The site on this bacterial MBF1-like putative transcription factor posed a problem of mixed chemistry. Acidic and basic side chains lay among small hydrophobic patches on its helices and loops, so a binder had to cover nonpolar surface while accommodating charges of both signs.

The target sequence was: MTYLGRRIRELREAKGFLLRQVAAYIEADTALVSKLERGERKAQKNQLKKIAAFLEVDEKELELLWLADKIIDDIDQEPQGLNALNFVQGELAK

The starting antibody Fv was: VH: EVQLVESGGGLVQPGGSLRLSCAASGFTVSDFSMHWVRQAPGKGLEWVGALYRKGNTRYNSNLKSRFTISRDTSKNTVYLQMNSLRAEDTAVYYCARVDTRYSSFTFDYWGQGTLVTVSS VL: DIQMTQSPSSLSASVGDRVTITCRASESIIFYVSWYQQKPGKAPKLLIYNAYNLQSGVPSRFSGSGSGTDFTLTISSLQPEDFATYYCKQNYYVPLTFGQGTKVEIK

Modelled complex:
């Protein structure tokens, strides 16, 4: 389960929407939306915009989690992962 | 200027019904999610439920489905229908707005509240 | 349901004091917390959203911090108008739940 996928599912359920409603809005089948929620499919940035619009949430919230999942995927199980993150944070804060 | 004004509170017998109104100005109610929150005298805040922009609703399951939220866009007003009222429903009822451009569930504006007293 | 536990339930402080209020969620809410100020007889007023972001019009002496389950509201130099009750609320999942409140009183 990814942070993005979990959050999409939680927002959808918290607001009472069905998988097929999201799927219809983003012009995809329900299997795709289900895979996105379970983290079995990576979301595209354009899909984030459509999903956020349907769920009536800030796209930036979903984008944050989408980026976090990608970073975690890259550094998970890497001995230097946290050190690399600290370095990058220092460089981007400049 | 955004403003929310609740009305319709008052004294009601147990088992009775009451409809609260939340009149909005400075924005269109159907463009935001609108929520109800209550506060028993001297107590904390309790979320009652929400009406989202698409018209779907969610309620605090702890309230046993006795309340219904609706809106009338022609009057720019949100309603809370309360049925089978009990003494523990005695509270000030607030309506609150969420601007989803900033947050999914943050209440940026609140009304002044309307008092509901359930007493025999 | 996600329970929010505030600490302390009340405190006494003098003008100029640094005041810290904490809120703990029963499960991780990442950073999805908001803070509200309520004065007697008035509706709550939004101070901070998403743990860190100061709402427009709120004085800069208010700040928020934390992530996961532990969150803090800080008033760097307490002013007379800050004597009120403060609530945290989780913004993560329904039912939306508030902490029990922290009453800040004049010493």
């Amino acid at each position: 389960m990814t942070y993005l996928g979990r959050r999409i599912r939680e927002l959808r359920e918290a607001k009472g929407f069905l998988l097929r409603q999201v799927a219809a809005y983003i012009e995809a089948d329900t299997a795709l939306v289900s895979k996105l929620e379970r983290g079995e499919r990576k979301a595209q940035k354009n899909q984030l915009k459509k999903i956020a619009a349907f769920l009536e949430v800030d796209e930036k919230e979903l984008e944050l989690l989408w980026l976090a999942d990608k970073i975690i995927d890259d550094i998970d199980q890497e001995p230097q992962g946290l050190n690399a993150l600290n370095f990058v944070q220092g460089e981007l804060a400049k | 200027e955004v403003q929310l004004v609740e009305s319709g509170g008052g004294l009601v017998q147990p088992g009775g019904s009451l409809r609260l109104s939340c009149a909005a100005s400075g924005f269109t109610v159907s463009d935001f999610s609108m929520h109800w929150v209550r506060q028993a005298p001297g107590k904390g805040l309790e979320w009652v439920g929400a009406l989202y922009r698409k018209g779907n609703t969610r309620y605090n399951s702890n309230l046993k489905s006795r309340f219904t939220i609706s809106r009338d866009t022609s009057k720019n007003t949100v309603y809370l229908q309360m049925n089978s009222l009990r003494a523990e429903d005695t509270a000030v009822y607030y309506c609150a707005r969420v601007d989803t451009r900033y947050s999914s569930f943050t209440f940026d504006y609140w009304g002044q509240g309307t008092l509901v007293t359930v007493s025999s | 349901d996600i329970q929010m536990t505030q600490s302390p339930s009340s405190l006494s402080a003098s003008v100029g004091d640094r005041v810290t209020i904490t809120c703990r969620a029963s499960e991780s809410i990442i950073f999805y917390v908001s803070w509200y100020q309520q004065k007697p007889g008035k509706a709550p007023k939004l101070l901070i959203y998403n743990a860190y972001n100061l709402q427009s019009g709120v004085p800069s002496r208010f700040s928020g911090s934390g992530s996961g389950t532990d969150f803090t509201l800080t008033i760097s130099s307490l002013q007379p108008e800050d004597f009120a009750t403060y609530y945290c609320k989780q913004n993560y999942y329904v039912p939306l739940t508030f902490g029990q409140g922290t009453k800040v009183e004049i010493k």

All structures and binding effects described here, however plausible, were computed rather than measured. Residues are numbered sequentially along each chain, without an antibody numbering scheme. Each design was compared with the parent sequence, the best up to that point, and its edits were carried forward only where stated.

## Design 1

Light-chain I30M/F31Y replaced an isoleucine that grazed target Tyr3 and Leu65 and a phenylalanine resting on target Leu64. Given these edits, the antibody was predicted to bind worse. No reliable binding geometry emerged, leaving the cause unclear.

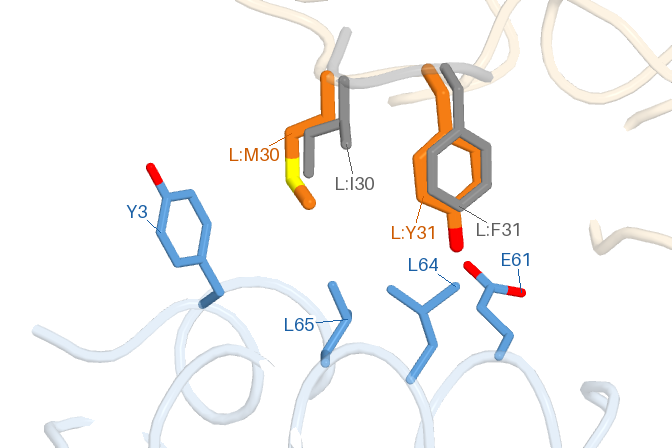
Light-chain I30M/F31Y is shown with old side chains in gray, new ones in orange, and target Tyr3, Leu64 and Leu65 in blue. The close-ups each come from a single predicted structure, whose polar contacts are dashed; the description keeps to bonds found in a majority of the models.

## Design 2

Heavy-chain K54N/R101M was combined with light-chain Y93E. The lysine had formed a salt bridge with target Glu56 and lain against Phe17 and Phe54, the arginine had skimmed target Asp58 and Lys60, and the tyrosine had covered target Glu10, Glu13 and Ala14. According to the structural model, the edits decreased binding. The complex was poorly defined, but losing the salt bridge and adding a carboxylate beside target glutamates were plausible costs.

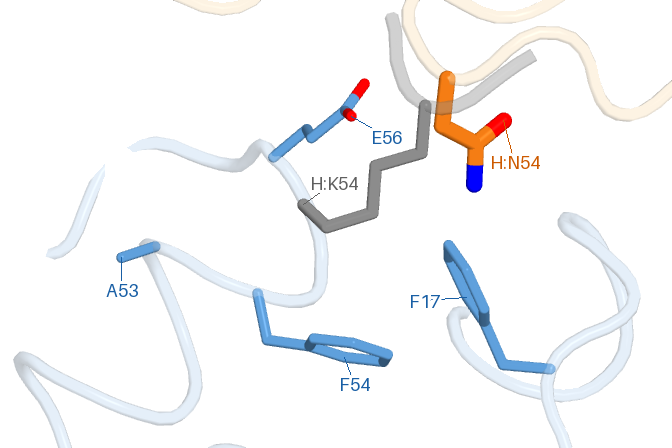
Heavy-chain K54N is shown with target Phe17, Phe54 and Glu56.

## Design 3

Heavy-chain R58K accompanied light-chain Y32F. The arginine had hydrogen-bonded to the backbone of target Glu13 and Ala14, and the tyrosine had leaned on target Arg7. The edits left the predicted hold far looser than that of the parent sequence. No dependable structure resulted. Although conservative, both edits reduced hydrogen-bonding capacity, which may have mattered.

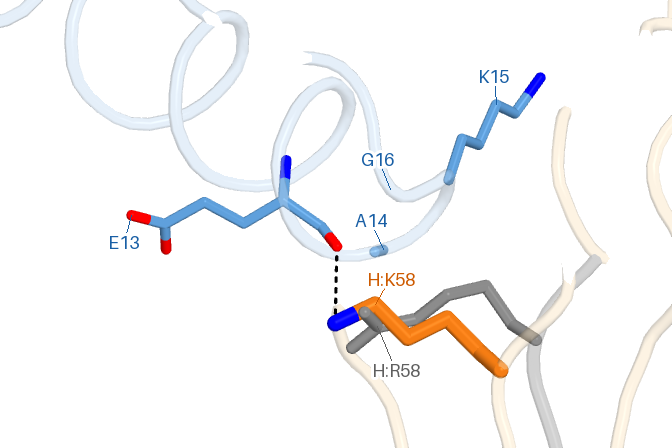
Heavy-chain R58K is shown with target Glu13, Ala14 and Lys15.

## Design 4

Heavy-chain Y52K removed a ring lying against target Lys15, while light-chain Y92F altered a tyrosine that contacted target Arg7 and hydrogen-bonded to Glu10. Set against the parent sequence, the variant was a far weaker predicted binder. Its placement was uncertain, but repulsion between lysines or loss of the hydroxyl could have contributed.

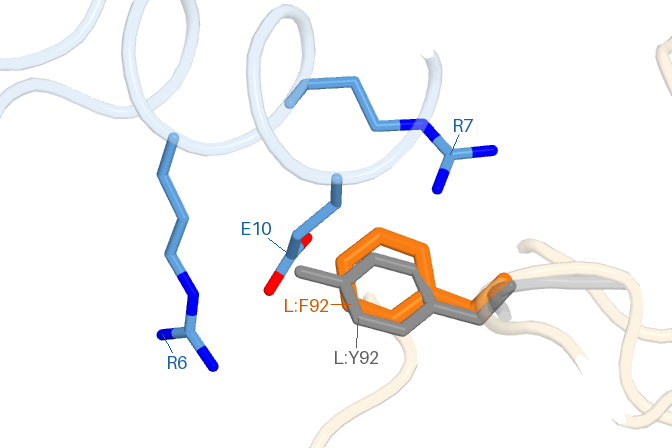
Light-chain Y92F is laid onto the earlier design's pose beside target Arg6, Arg7 and Glu10.

## Design 5

Heavy-chain Y52F and light-chain F31L changed the rings touching target Lys15 and Leu64, respectively. Once they were introduced, modelled binding became neither appreciably tighter nor weaker. The new phenylalanine still met target Lys15, suggesting that the hydroxyl was dispensable, whereas the leucine hardly reached target Leu64. Heavy-chain Phe105 shifted its contact from target Leu11 to Ala14.

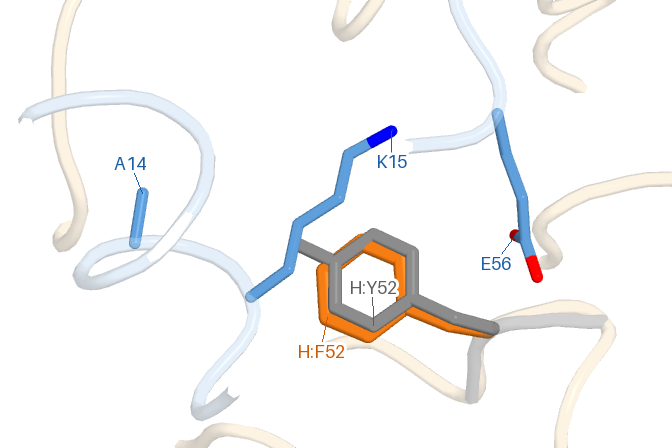
Heavy-chain Y52F is shown with target Ala14, Lys15 and Glu56.

## Design 6

Heavy-chain Y52R and light-chain Y32A replaced the tyrosines lying against target Lys15 and Arg7, respectively. With these edits, the antibody was expected to bind far worse. It could not be placed reliably. Aromatic rings suit the long side chains of basic residues, and a like charge or a methyl group was probably a poor substitute.

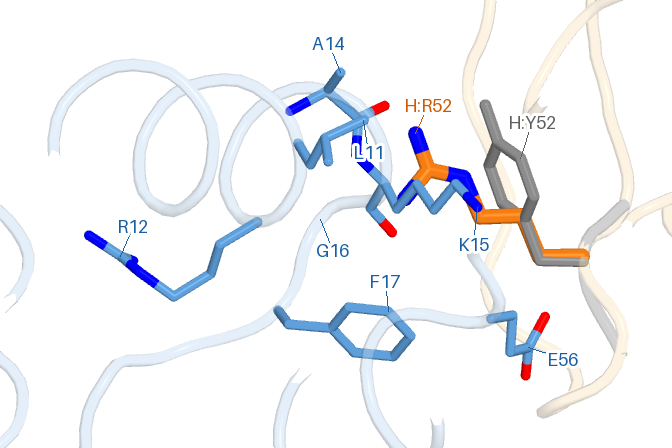
Heavy-chain Y52R is superimposed on the earlier design's pose near target Ala14, Lys15 and Phe17.

## Design 7

Heavy-chain Y52F/K54R/F107L changed the ring on target Lys15, the lysine paired with target Glu56, and a phenylalanine without steady target contact. According to the model, binding was essentially unaffected. The arginine preserved the salt bridge and also reached the backbone of target Ala53, the ring stayed on target Lys15, and the leucine made no lasting contact. The important chemistry had apparently been conserved.

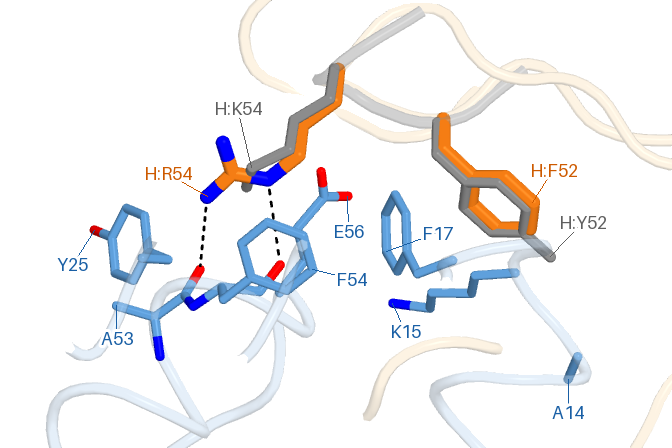
Heavy-chain Y52F/K54R is shown with target Lys15, Ala53, Phe54 and Glu56.

## Design 8

Heavy-chain Y52F/R53M was joined by light-chain N91D. The tyrosine had touched target Lys15, the arginine had rested on target Glu56 and bonded to it through its own backbone, and the asparagine had brushed target Arg7. The edits left the predicted hold tighter, and this design became the parent sequence. Contacts at all three positions were unchanged and did not explain the gain, although a less positive binder may have suited the target's nearby basic residues.

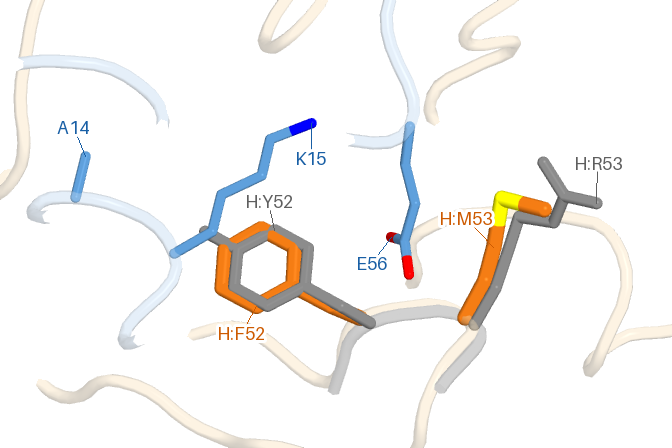
Heavy-chain Y52F/R53M is shown with target Lys15 and Glu56.

## Design 9

Heavy-chain R58K came with light-chain Y32L/D91P. The arginine had bonded to the target backbone at Glu13 and Ala14, the tyrosine had touched target Arg7 and by now hydrogen-bonded to Glu61, and the aspartate had grazed target Arg7. The variant was a far weaker predicted binder than the parent sequence. No trustworthy complex was obtained, but lost hydrogen bonds or a proline-distorted loop could have been responsible.

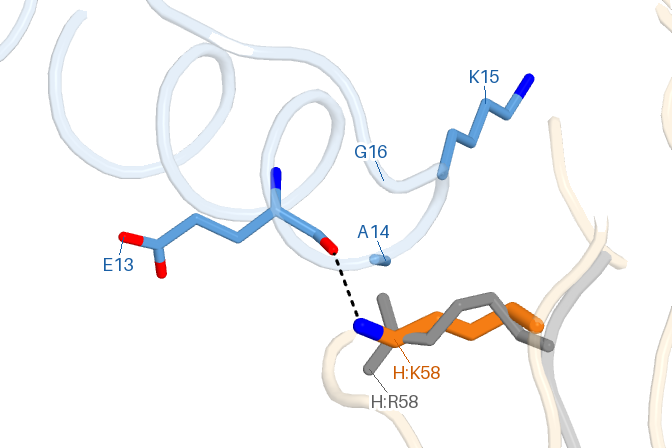
Heavy-chain R58K is shown beside target Glu13 through Gly16.

## Design 10

Heavy-chain R58M/S104K replaced that same arginine and a serine loosely surrounded by target Arg7, Leu11, Lys15, Val57 and Glu61. Once so edited, the antibody became a much weaker binder in the model. Its orientation was unresolved. Methionine could not supply arginine's hydrogen bonds, and the lysine may have been repelled by target Arg7 and Lys15.

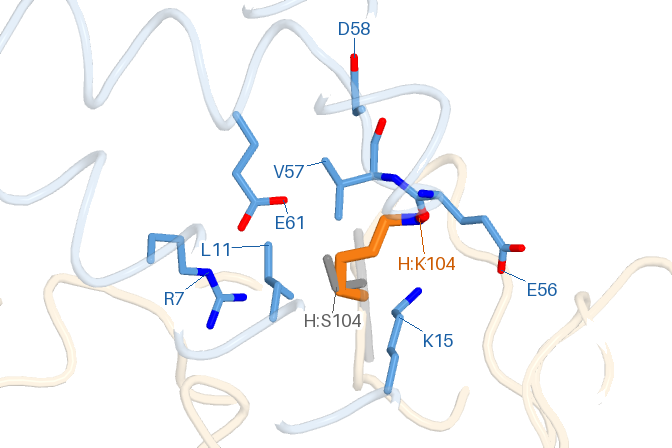
Heavy-chain S104K is shown with target Arg7, Leu11, Lys15 and Glu61.

## Design 11

Heavy-chain S33D/Y102R was paired with light-chain I30T. The serine had lacked steady contact, while the tyrosine and isoleucine had only skimmed target Asp58 and Tyr3, respectively. Given these edits, the antibody was predicted to bind about as well as before. The aspartate formed a salt bridge with target Lys15, but heavy-chain Phe105 left that lysine. Heavy-chain Met53 and Lys54 lost their backbone bonds to target Glu56 as heavy-chain Thr100 bonded to its backbone, so gains and losses may have cancelled.

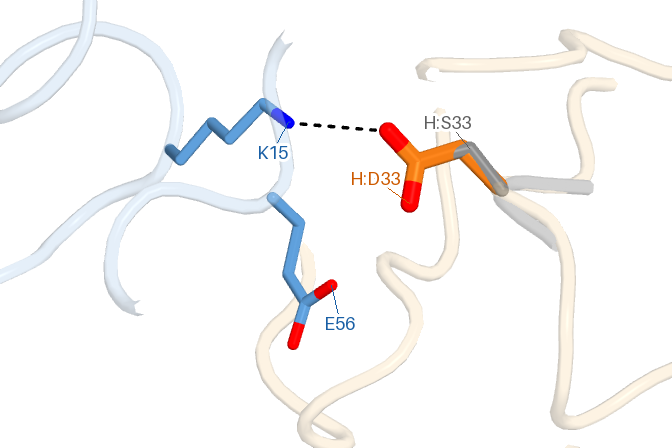
Heavy-chain S33D is shown with target Lys15 and Glu56.

## Design 12

Heavy-chain S104D changed the loosely held serine near target Arg7, and light-chain Y93T removed the ring over target Glu10, Glu13 and Ala14. According to the model, the pair increased binding, and both edits were carried forward. The aspartate formed a salt bridge with target Arg7 and nestled against Leu11 and Val57, despite the nearby like charge of target Glu61. The threonine hydrogen-bonded to target Glu10, while light-chain Tyr92 ceased to. The new ion pair was a plausible cause, though neither edit was tested alone.

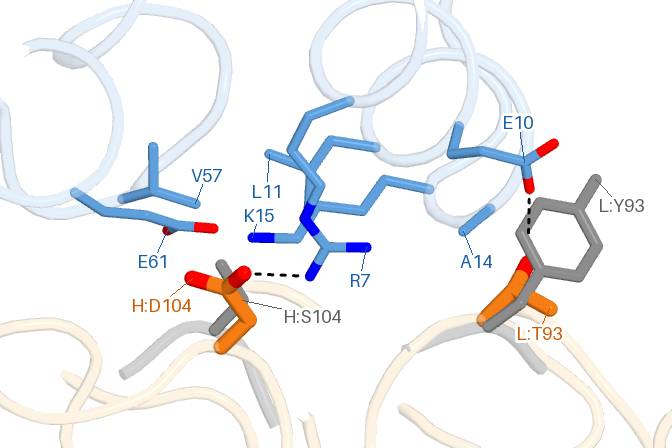
Heavy-chain S104D and light-chain Y93T are shown with target Arg7, Glu10, Leu11 and Glu61.

## Design 13

Light-chain I30Y/Q55L replaced an isoleucine now seated on target Tyr3 and a glutamine without steady contact. The edits left the computed hold looser. The tyrosine kept the contact with target Tyr3 and hydrogen-bonded to Arg6, while the leucine remained unengaged, so the contacts did not account for the loss.

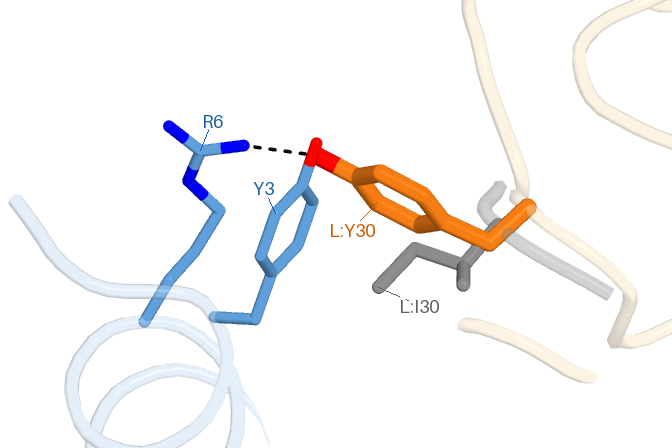
Light-chain I30Y is shown with target Tyr3 and Arg6.

## Design 14

Light-chain I30Y, beside target Tyr3, was next combined with heavy-chain N56M, whose asparagine had bonded to the backbone of target Lys15 and touched Phe17. The variant was a stronger predicted binder and became the parent sequence. The methionine lay across target Gly16 and Phe17, and the tyrosine bonded to the backbone of target Tyr3 and reached Leu65. Heavy-chain Lys54 gained a bond to target Ala53, while heavy-chain Thr100 lost its bond to target Asp58. Broader nonpolar contact may have helped, although any benefit of I30Y evidently depended on context.

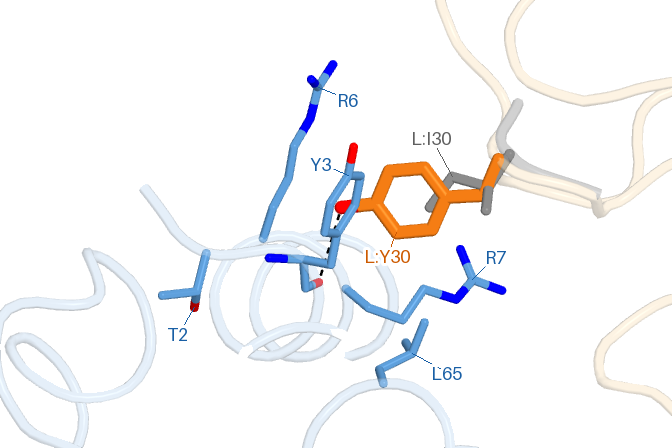
Light-chain I30Y is shown with target Tyr3, Arg6 and Leu65.

## Design 15

Heavy-chain F52W/T100I changed the ring on target Lys15 and a threonine skimming target Glu56 through Asp58, while light-chain Y30I removed the tyrosine engaging target Tyr3 and Leu65. With these introduced, the antibody became a weaker predicted binder. The new heavy-chain residues bonded to the target backbone at Lys15 and Asp58, respectively, but the light-chain isoleucine retained only nonpolar contact with target Tyr3. Losing the tyrosine may have outweighed the additions.

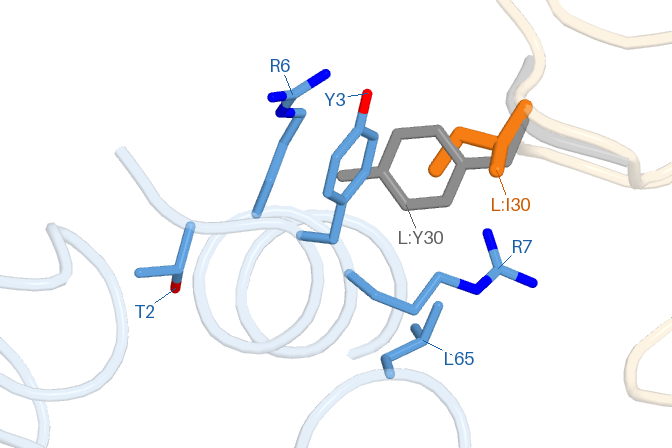
Light-chain Y30I is shown with target Tyr3, Arg6 and Leu65.

## Design 16

Heavy-chain D104E lengthened the aspartate paired with target Arg7, and light-chain D91A removed another that brushed the same residue. The antibody was expected to bind worse with these edits. The glutamate paired with target Lys15 instead, and light-chain Tyr30 lost its bond to target Tyr3 and its contact with Leu65. Withdrawing both carboxylates from target Arg7 was a likely cost.

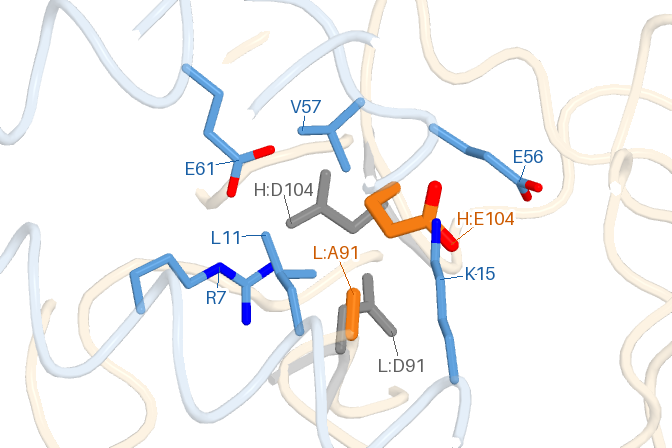
Heavy-chain D104E and light-chain D91A are shown with target Arg7, Lys15 and Val57.

## Design 17

Heavy-chain K54R/R58W altered the lysine paired with target Glu56 and the arginine bonded to target Glu13 and Ala14. According to the model, binding decreased sharply. No credible arrangement was found. Because K54R had been tolerated in design 7, the bulky tryptophan was the likelier cause.

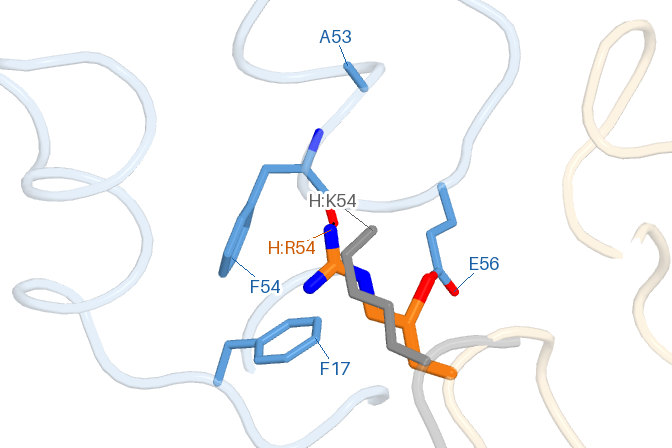
Heavy-chain K54R is shown with target Phe17, Ala53, Phe54 and Glu56.

## Design 18

Heavy-chain K54L/R58K changed the same two polar residues, and light-chain F31I replaced the ring on target Leu64. The edits left the predicted hold far looser. The geometry was again uncertain, but leucine could not form a salt bridge with target Glu56, and lysine probably mimicked arginine's backbone bonding poorly.

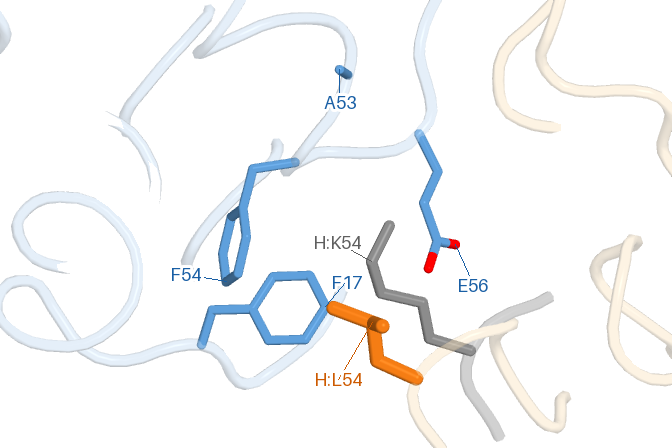
Heavy-chain K54L is shown with target Phe17, Ala53, Phe54 and Glu56.

## The final sequence and the preferences of the site

Design 14 was the best overall, carrying heavy-chain Y52F/R53M/N56M/S104D and light-chain I30Y/N91D/Y93T. It was predicted to bind far better than the starting antibody, with moderate confidence in the modelled interface.

Its sequence was: VH: EVQLVESGGGLVQPGGSLRLSCAASGFTVSDFSMHWVRQAPGKGLEWVGALFMKGMTRYNSNLKSRFTISRDTSKNTVYLQMNSLRAEDTAVYYCARVDTRYSDFTFDYWGQGTLVTVSS VL: DIQMTQSPSSLSASVGDRVTITCRASESIYFYVSWYQQKPGKAPKLLIYNAYNLQSGVPSRFSGSGSGTDFTLTISSLQPEDFATYYCKQDYTVPLTFGQGTKVEIK

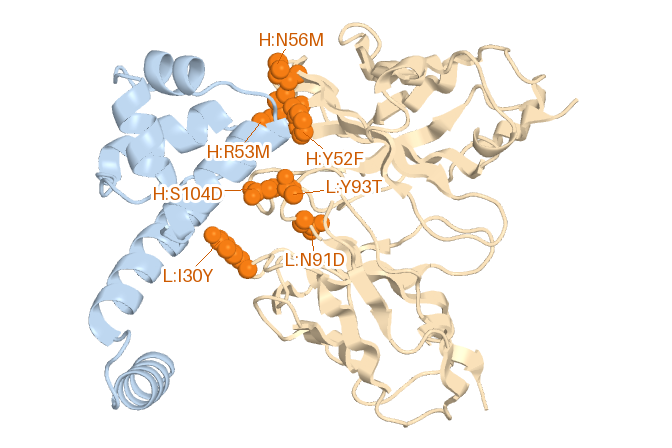
The final complex is shown with the target in pale blue, the binder in pale orange, and side chains that differ from the start as orange spheres.

The predictions favored precisely placed charges: heavy-chain Arg58 on the backbone of target Glu13 and Ala14, lysine or arginine at heavy-chain position 54 against target Glu56, and aspartates at heavy-chain position 104 and light-chain position 91 near target Arg7.

Around these, they favored phenylalanine or tyrosine at heavy-chain position 52 on target Lys15, heavy-chain Phe105 on target Leu11 and Lys15, and heavy-chain Met56 over target Phe17. Light-chain Tyr30, Tyr32 and Tyr92 supplied both ring surface and hydrogen bonds along target Tyr3, Arg6, Arg7 and Glu61.

The changes most clearly disfavored were replacing heavy-chain Arg58 or light-chain Tyr32, even conservatively, and placing a positive charge at heavy-chain position 52 or 104. Predicted binding also fell when heavy-chain position 54 was made neutral. Because edits always came in groups, these preferences for individual positions remained inferences.